# Designing a Minibinder for a NifU N-Terminal Domain Protein

Our target is a NifU N-terminal domain-containing protein from the Microgenomates group, part of a family involved in iron-sulfur cluster assembly.

Target sequence: MSDDLYREEILEHYKHPHNFGELSKATVTVREANASCGDLIELQLLVRSGTIVKAKFKGVGCALSLATASILTDDIQGKTVGEALRFDEQQVIALLGTEVSPMRRKCVLLPLRALDKALEKISK

The site spans a helix bearing Tyr14 and Lys15, a loop from Ala35 to Cys37, and strands where Leu40 and Val60 lie among charged Arg31, Glu42 and Lys58. Our 67-residue binder meets it with two helices.

Starting binder: SPEERLEELKFTLKQMRGYAEVMRKYEREFREARRNGEPLSPQKVEEYRALLRKFRELGVEARRLAQ

Predicted complex (target, then binder):
């Protein structure tokens, strides 16, 4: 039952992603792609006083990539840049609440790579 | 059910519009590189080809759902 619930939640995030859209005044905008897969995420962050106040994303790709972006952008709002920089693959998989096959790991990693790139630009 | 097929068709068309939007961004970048006399990025060409493949796959699915 719990595994089915997590799958349904992932599908909901895919079909009705949270934080989908654009920020008119973003601190940073980044674009990341899985070159051979046709997946692409564009992530925008608004950062004030070292805290991620708002996150928005757009993209195309597989359900897992888009659902991960939706869930990740929910989780990082309210975190400091430092806290968000410590996010890794294991923490993202934990947020999804399901196992991720080696083949699907690139789908999960794409939004995380976009986050890392955005935070690096802020931190310089 | 016919209602499920219609919803699936609508979602497929929405995905296709997303792919088209992204592909237009790549096409603009390619035109700019051409104007500047620059070679196209092999990585971006590969990304574009993958987007085109996905777009075509969705087109086939949309036609199937519309029948």
């Amino acid at each position: 039952m719990s595994d089915d619930l997590y799958r349904e939640e992932i599908l909901e995030h895919y079909k009705h992603p949270h934080n989908f859209g654009e920020l008119s005044k973003a601190t940073v905008t980044v674009r990341e792609a899985n070159a051979s897969c046709g997946d692409l995420i564009e992530l925008q962050l608004l950062v004030r006083s070292g805290t991620i106040v708002k996150a928005k994303f757009k993209g195309v790709g597989c359900a897992l990539s888009l659902a991960t972006a939706s869930i990740l952008t929910d989780d990082i709002q309210g975190k400091t840049v430092g806290e968000a920089l410590r996010f890794d693959e294991q923490q993202v998989i934990a947020l999804l609440g399901t196992e991720v096959s080696p083949m699907r790991r690139k789908c999960v990693l794409l939004p995380l790579r976009a986050l890392d790139k955005a935070l690096e630009k802020i931190s310089k | 059910s016919p209602e499920e097929r219609l919803e699936e068709l609508k979602f497929t068309l929405k995905q296709m519009r997303g792919y088209a939007e992204v592909m237009r961004k790549y096409e603009r970048e390619f035109r700019e590189a051409r104007r500047n006399g620059e070679p196209l990025s092999p990585q971006k060409v590969e990304e574009y080809r993958a987007l085109l493949r996905k777009f075509r796959e969705l087109g086939v699915e949309a036609r199937r759902l519309a029948q």

All structures and binding changes here are computed, not measured. Each candidate carries mutations in the best binder so far, which we call the parent sequence.

## Helix 1 and its neighbors on helix 2

Problem: Up, down or flat: how do valine 22 to alanine and lysine 44 to arginine together affect binding?

Solution: Flat, by prediction, so the parent stays. On helix 1, Val22 rests against target Leu40 and Val60, whereas the smaller alanine only grazes Leu40. On helix 2, arginine keeps a positive charge near target Arg31. Binder Tyr26 and Leu51 also lose packing, at surprisingly little cost.

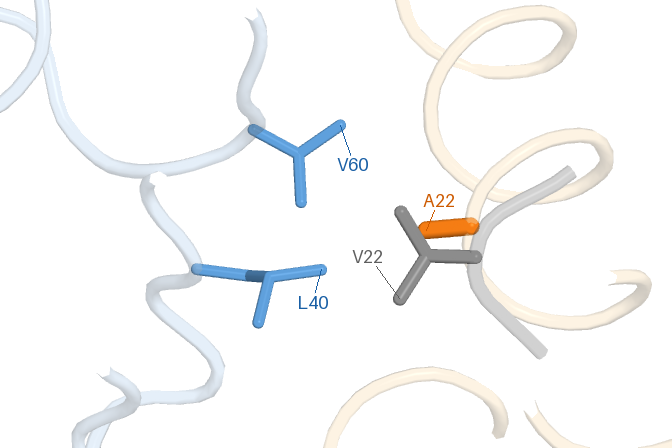
Valine 22 to alanine near target Leu40 and Val60, with the old side chain gray, the new one orange and target residues blue. Only one of the repeated predictions is pictured each time, with dashes for its possible hydrogen bonds; the text follows the consensus of the predictions, so the two can differ.

Problem: Does glutamate 4 to alanine gain or lose affinity?

Solution: It gains predicted affinity and becomes the parent sequence. Neither residue holds a steady target contact, so the interface offers no explanation. Alanine may simply favor the beginning of helix 1.

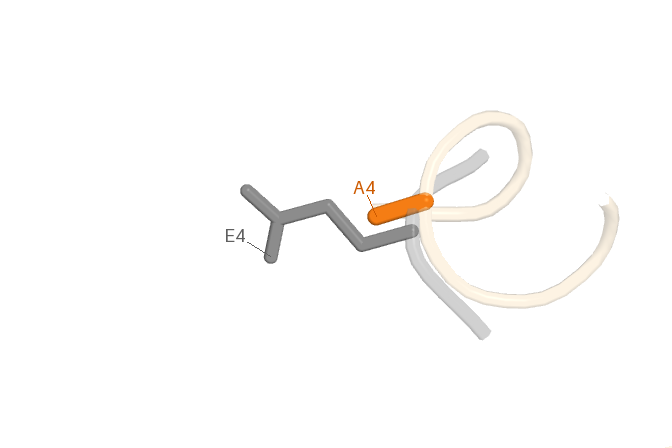
Glutamate 4 to alanine, with no target residue close enough to draw.

Problem: With glutamate 21 to aspartate and tyrosine 26 to aspartate, is the binder stronger or weaker?

Solution: Weaker, in the model, and we keep the parent. There, Glu21 forms a salt bridge with target Lys58 while lying near target Glu22, and Tyr26 covers target Leu40. The candidate cannot be placed reliably. Aspartate's short reach and poor match to leucine could both matter.

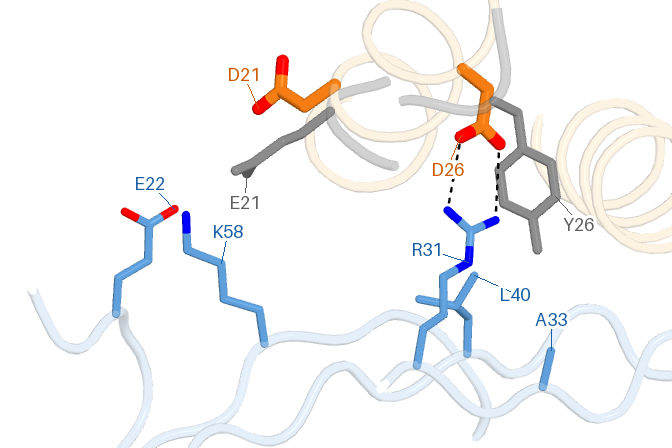
Glutamate 21 and tyrosine 26 to aspartate, with target Glu22, Arg31, Leu40 and Lys58.

Problem: Do lysine 44 to tryptophan and lysine 54 to tryptophan weaken binding?

Solution: Yes, predicted binding is far weaker, and the pair is dropped. In the parent, Lys44 sits near target Arg31 and Lys54 brushes target Cys37. The new arrangement is uncertain, but two bulky rings may crowd the helix 2 face.

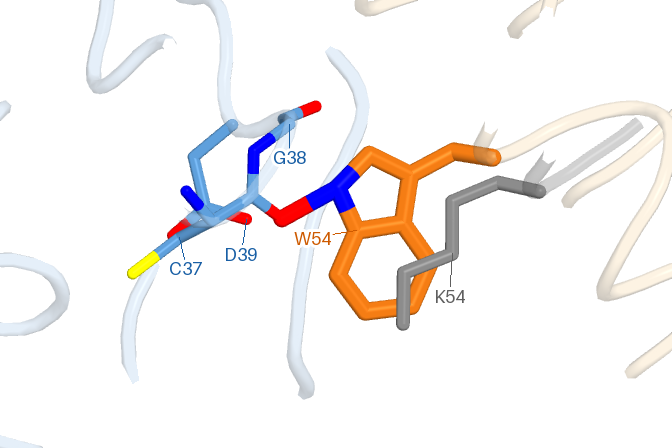
Lysine 54 to tryptophan beside target Cys37, Gly38 and Asp39.

## Contacts with the target's helix and charged residues

Problem: Does phenylalanine 11 to leucine send binding up, down or nowhere?

Solution: Down, the model says, so Phe11 stays. Its ring on helix 1 lies against target Tyr14 and Lys15, while leucine reaches only Tyr14. The broader aromatic surface probably covers this patch better.

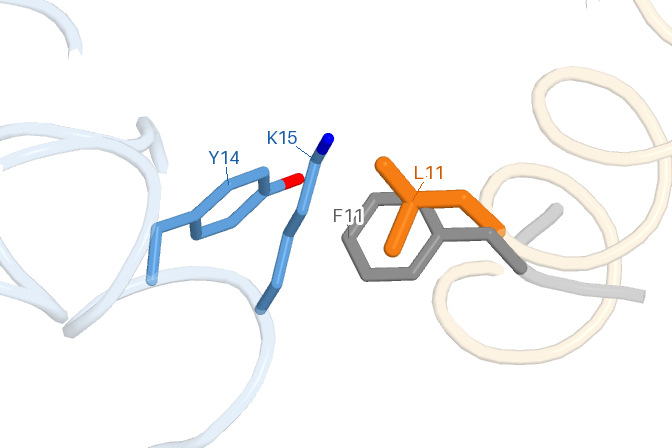
Phenylalanine 11 to leucine beside target Tyr14 and Lys15.

Problem: Can you tell me whether glutamate 21 to lysine with glutamate 47 to glutamine gains or loses affinity?

Solution: It loses a great deal of predicted affinity and is set aside. Glu21 pairs with target Lys58, and Glu47 on helix 2 leans on target Ala33 and Ala35. Lysine at 21 might repel Lys58, but without a dependable structure or separate mutations, we cannot assign the loss.

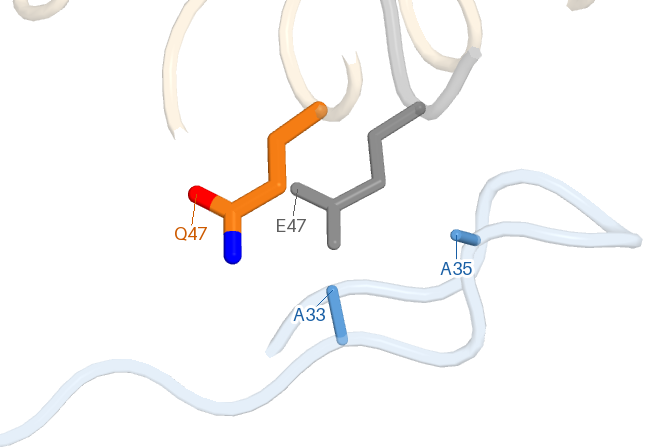
Glutamate 47 to glutamine near target Ala33 and Ala35.

Problem: Is a candidate with lysine 25 to leucine and glutamate 46 to alanine stronger or weaker?

Solution: Weaker, as computed, leaving the parent in place. Lys25 forms a salt bridge with target Glu42, and Glu46 touches target Ala35. The candidate's docking is unresolved, though leucine cannot supply that charge pairing.

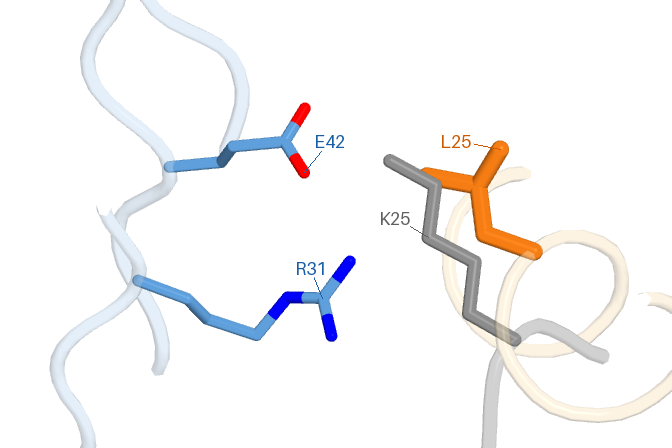
Lysine 25 to leucine near target Arg31 and Glu42.

## The Leu40 and Val60 patch

Problem: Does valine 22 to tyrosine make a weaker binder?

Solution: No, a stronger one by prediction, and we carry it forward. Tyrosine keeps valine's contacts with target Leu40 and Val60, extends over Gly59 and Glu42, and hydrogen bonds to Glu42. The ring seems to suit a greasy patch with a polar rim. Binder Tyr26 also gains target Arg31, while Phe11 loses target Lys15.

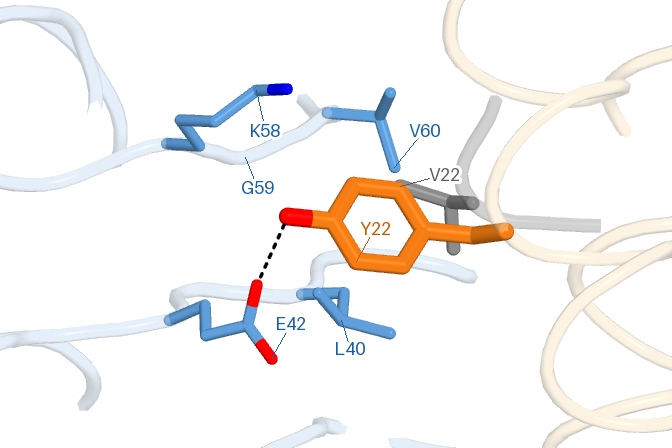
Valine 22 to tyrosine among target Leu40, Glu42, Lys58, Gly59 and Val60.

Problem: Up, down or flat for glutamate 46 to alanine with leucine 51 to phenylalanine?

Solution: Up, in the prediction, and both join the parent sequence. Leu51 only skims target Gly38, Leu40 and Val60, whereas phenylalanine settles against Gly38 and Leu40. Ala46 retains just a light touch on target Ala35. Binder Tyr19 gains a hydrogen bond to the target's Gly38 backbone and Phe11 regains Lys15, though Tyr22 and Tyr26 each shed some packing. Better filling at 51 is plausible, but neither mutation is isolated.

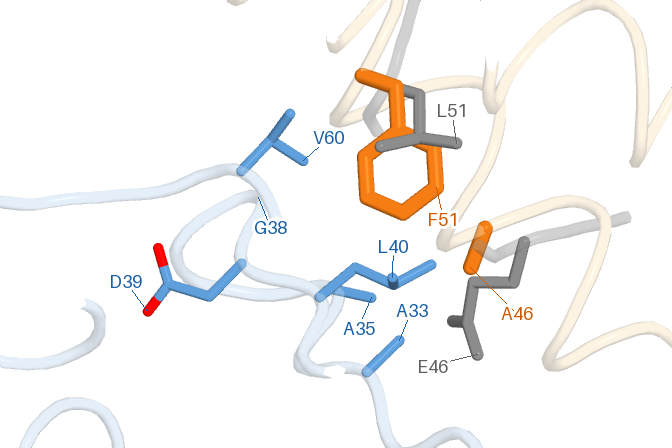
Leucine 51 to phenylalanine and glutamate 46 to alanine, with target Ala35, Gly38, Leu40 and Val60.

Problem: Does taking tyrosine 22 back to valine gain or lose affinity?

Solution: Neither, according to the model, and Tyr22 stays. Valine still covers target Leu40 and Val60 but gives up Gly59 and the Glu42 hydrogen bond, while binder Tyr26 regains target Arg31. Tyrosine's advantage apparently depends on context, perhaps because Phe51 now shares the patch.

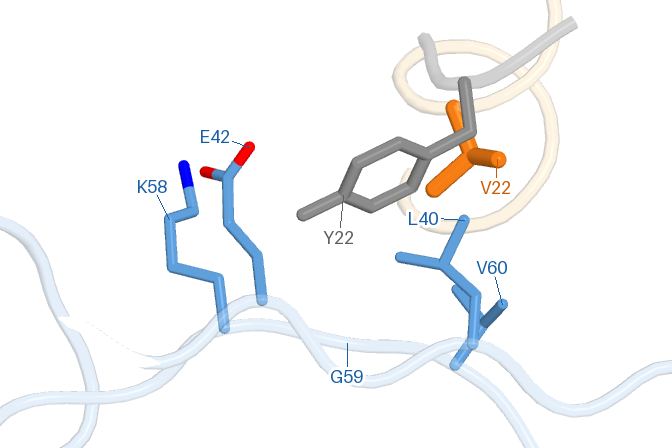
Tyrosine 22 to valine beside target Leu40, Glu42 and Val60.

Problem: Is alanine 50 to glycine stronger or weaker?

Solution: About on par in predicted binding, so we retain alanine. Its methyl on helix 2 rests on target Ala35, while glycine only brushes Ala35 and Gly38. Shifts elsewhere may cancel: binder Glu21 loses its salt bridge, for example, while Tyr26 trades target Leu40 for a hydrogen bond to Arg31.

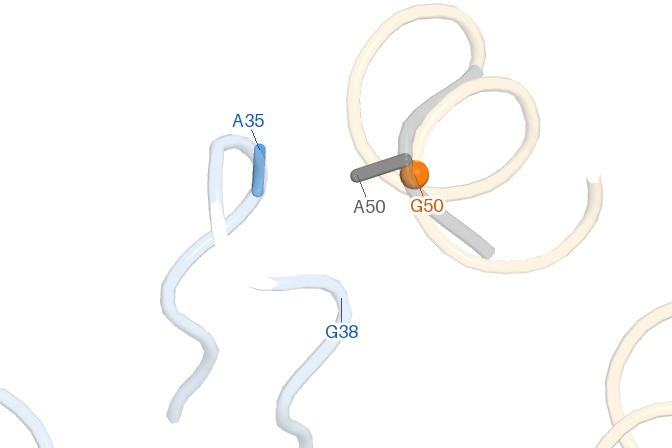
Alanine 50 to glycine near target Ala35 and Gly38.

Problem: Does tyrosine 22 to phenylalanine weaken the binder?

Solution: No, computed binding is about unchanged, as the parent stays the same. Phenylalanine loses the hydrogen bond to target Glu42 but contacts Leu40, Glu42, Lys58, Gly59 and Val60. The hydroxyl looks dispensable here.

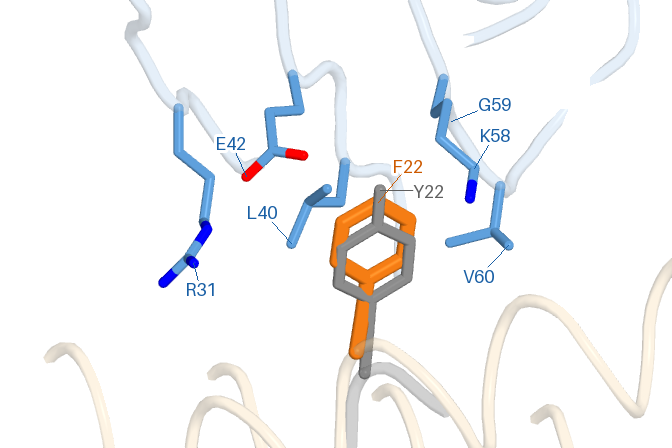
Tyrosine 22 to phenylalanine with target Leu40, Glu42, Lys58, Gly59 and Val60.

## The binder's amino end

Problem: Which way does proline 2 to alanine move binding: up, down or flat?

Solution: Flat, as modelled, and Pro2 remains. Neither residue engages the target consistently from this tip of helix 1.

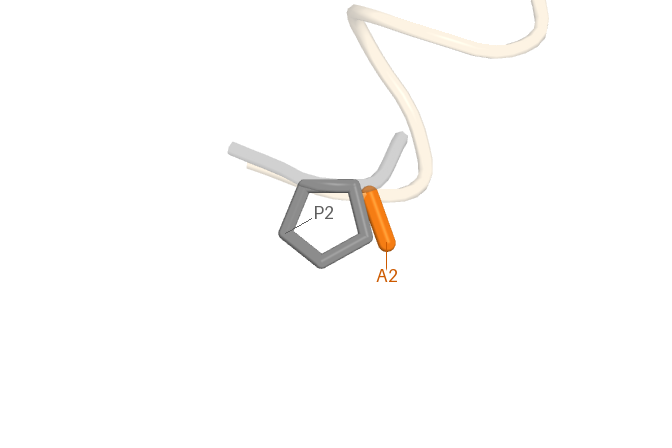
Proline 2 to alanine, with no target residue within drawing range.

Problem: Would you expect glutamate 8 to aspartate to gain or lose affinity?

Solution: Neither is predicted, so Glu8 stays. Glutamate has no lasting target partner, while aspartate forms a salt bridge with target Lys15. Such a pair may add little if water competes for both charges.

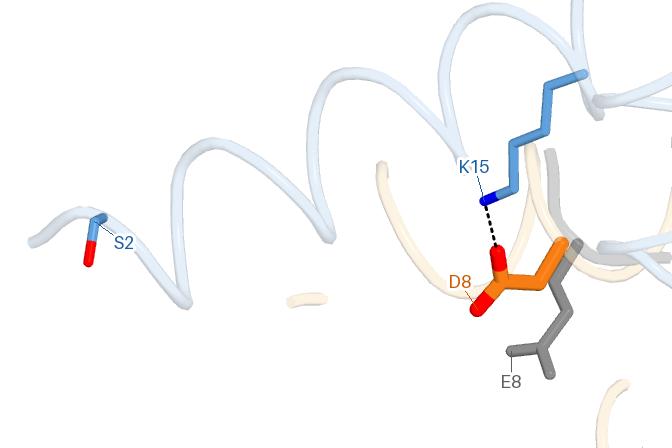
Glutamate 8 to aspartate near target Ser2 and Lys15.

## Along the strand-facing surface

Problem: Do tyrosine 22 to isoleucine and alanine 50 to phenylalanine give a stronger or weaker binder?

Solution: Far weaker, by prediction, and neither is kept. Tyr22 spans the target's Leu40 patch and Ala50 sits against target Ala35, but the candidate has no trustworthy placement. Since valine is tolerated at 22, crowding at 50 is the likelier, unproven, cause.

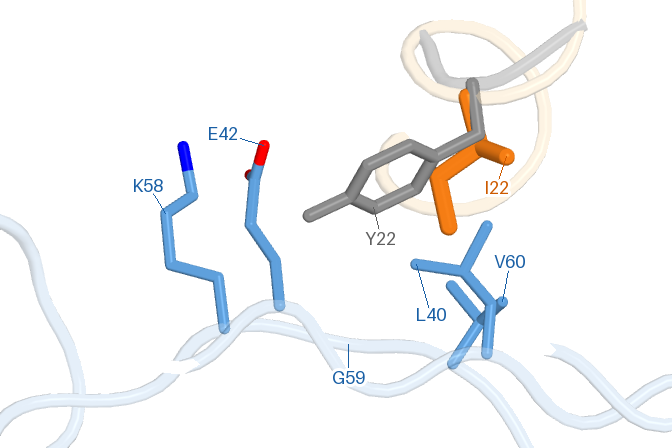
Tyrosine 22 to isoleucine, laid onto the parent's pose, near target Leu40, Glu42 and Val60.

Problem: Does phenylalanine 30 to methionine weaken binding?

Solution: No, it strengthens predicted binding and enters the parent sequence. Neither side chain at this helix 1 position maintains a target contact, leaving the gain unexplained.

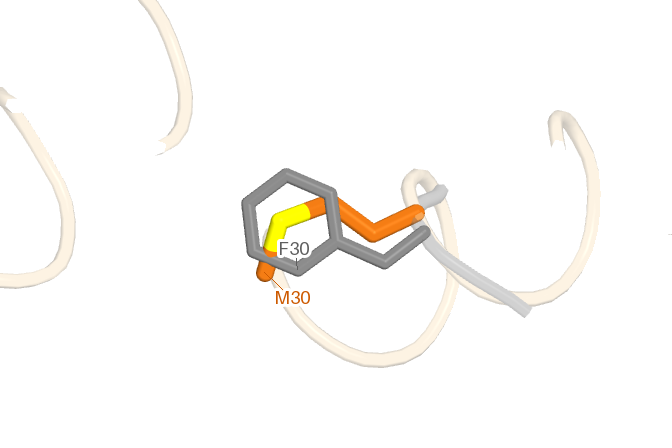
Phenylalanine 30 to methionine, with no target residue near enough to show.

Problem: Up, down or flat for tyrosine 22 to phenylalanine with glutamate 29 to histidine?

Solution: Down, in the model, so the parent stands. Phe22 again trades the hydrogen bond to target Glu42 for wider packing. His29 loses glutamate's salt bridge with target Arg31 and finds no replacement. Because Phe22 alone is neutral in the previous parent, the lost bridge is the likelier cause.

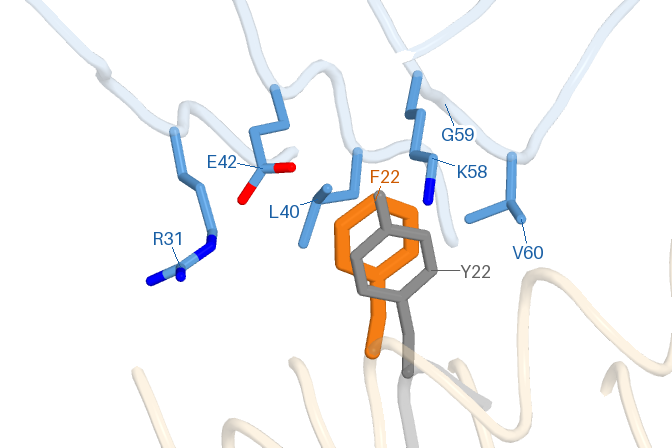
Tyrosine 22 to phenylalanine with target Arg31, Leu40, Glu42 and Val60.

## What the target wants

The best design carries Ala4, Tyr22, Met30, Ala46 and Phe51. It has a confidently modelled interface and far better predicted binding than the start.

Best binder: SPEARLEELKFTLKQMRGYAEYMRKYEREMREARRNGEPLSPQKVAEYRAFLRKFRELGVEARRLAQ

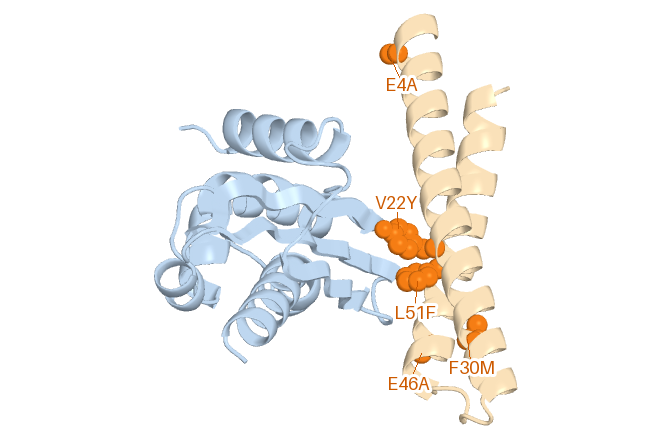
The final complex, with the target pale blue, the binder pale orange and the changed side chains as orange spheres.

The predictions favor an aromatic face: binder Phe11 against target Tyr14 and Lys15, and Tyr19, Tyr22, Tyr26 and Phe51 around target Leu40 and Val60. Position 22 also accepts valine or phenylalanine. Binder Gln15 hydrogen bonds to target Tyr14, and Tyr19 to the target's Gly38 and Gly61 backbone, though neither position is varied here.

At the rim, they favor complementary charges, with binder Lys25 facing target Glu42 and Glu29 facing target Arg31. They also support keeping binder Glu21 and Glu47, and a small residue at 50 beside target Ala35. Away from the interface, they prefer Ala4 and Met30.

They argue against leucine at 11, bulk at 44, 50 and 54, and disturbing the rim's charges, although the last two cautions rest on paired mutations.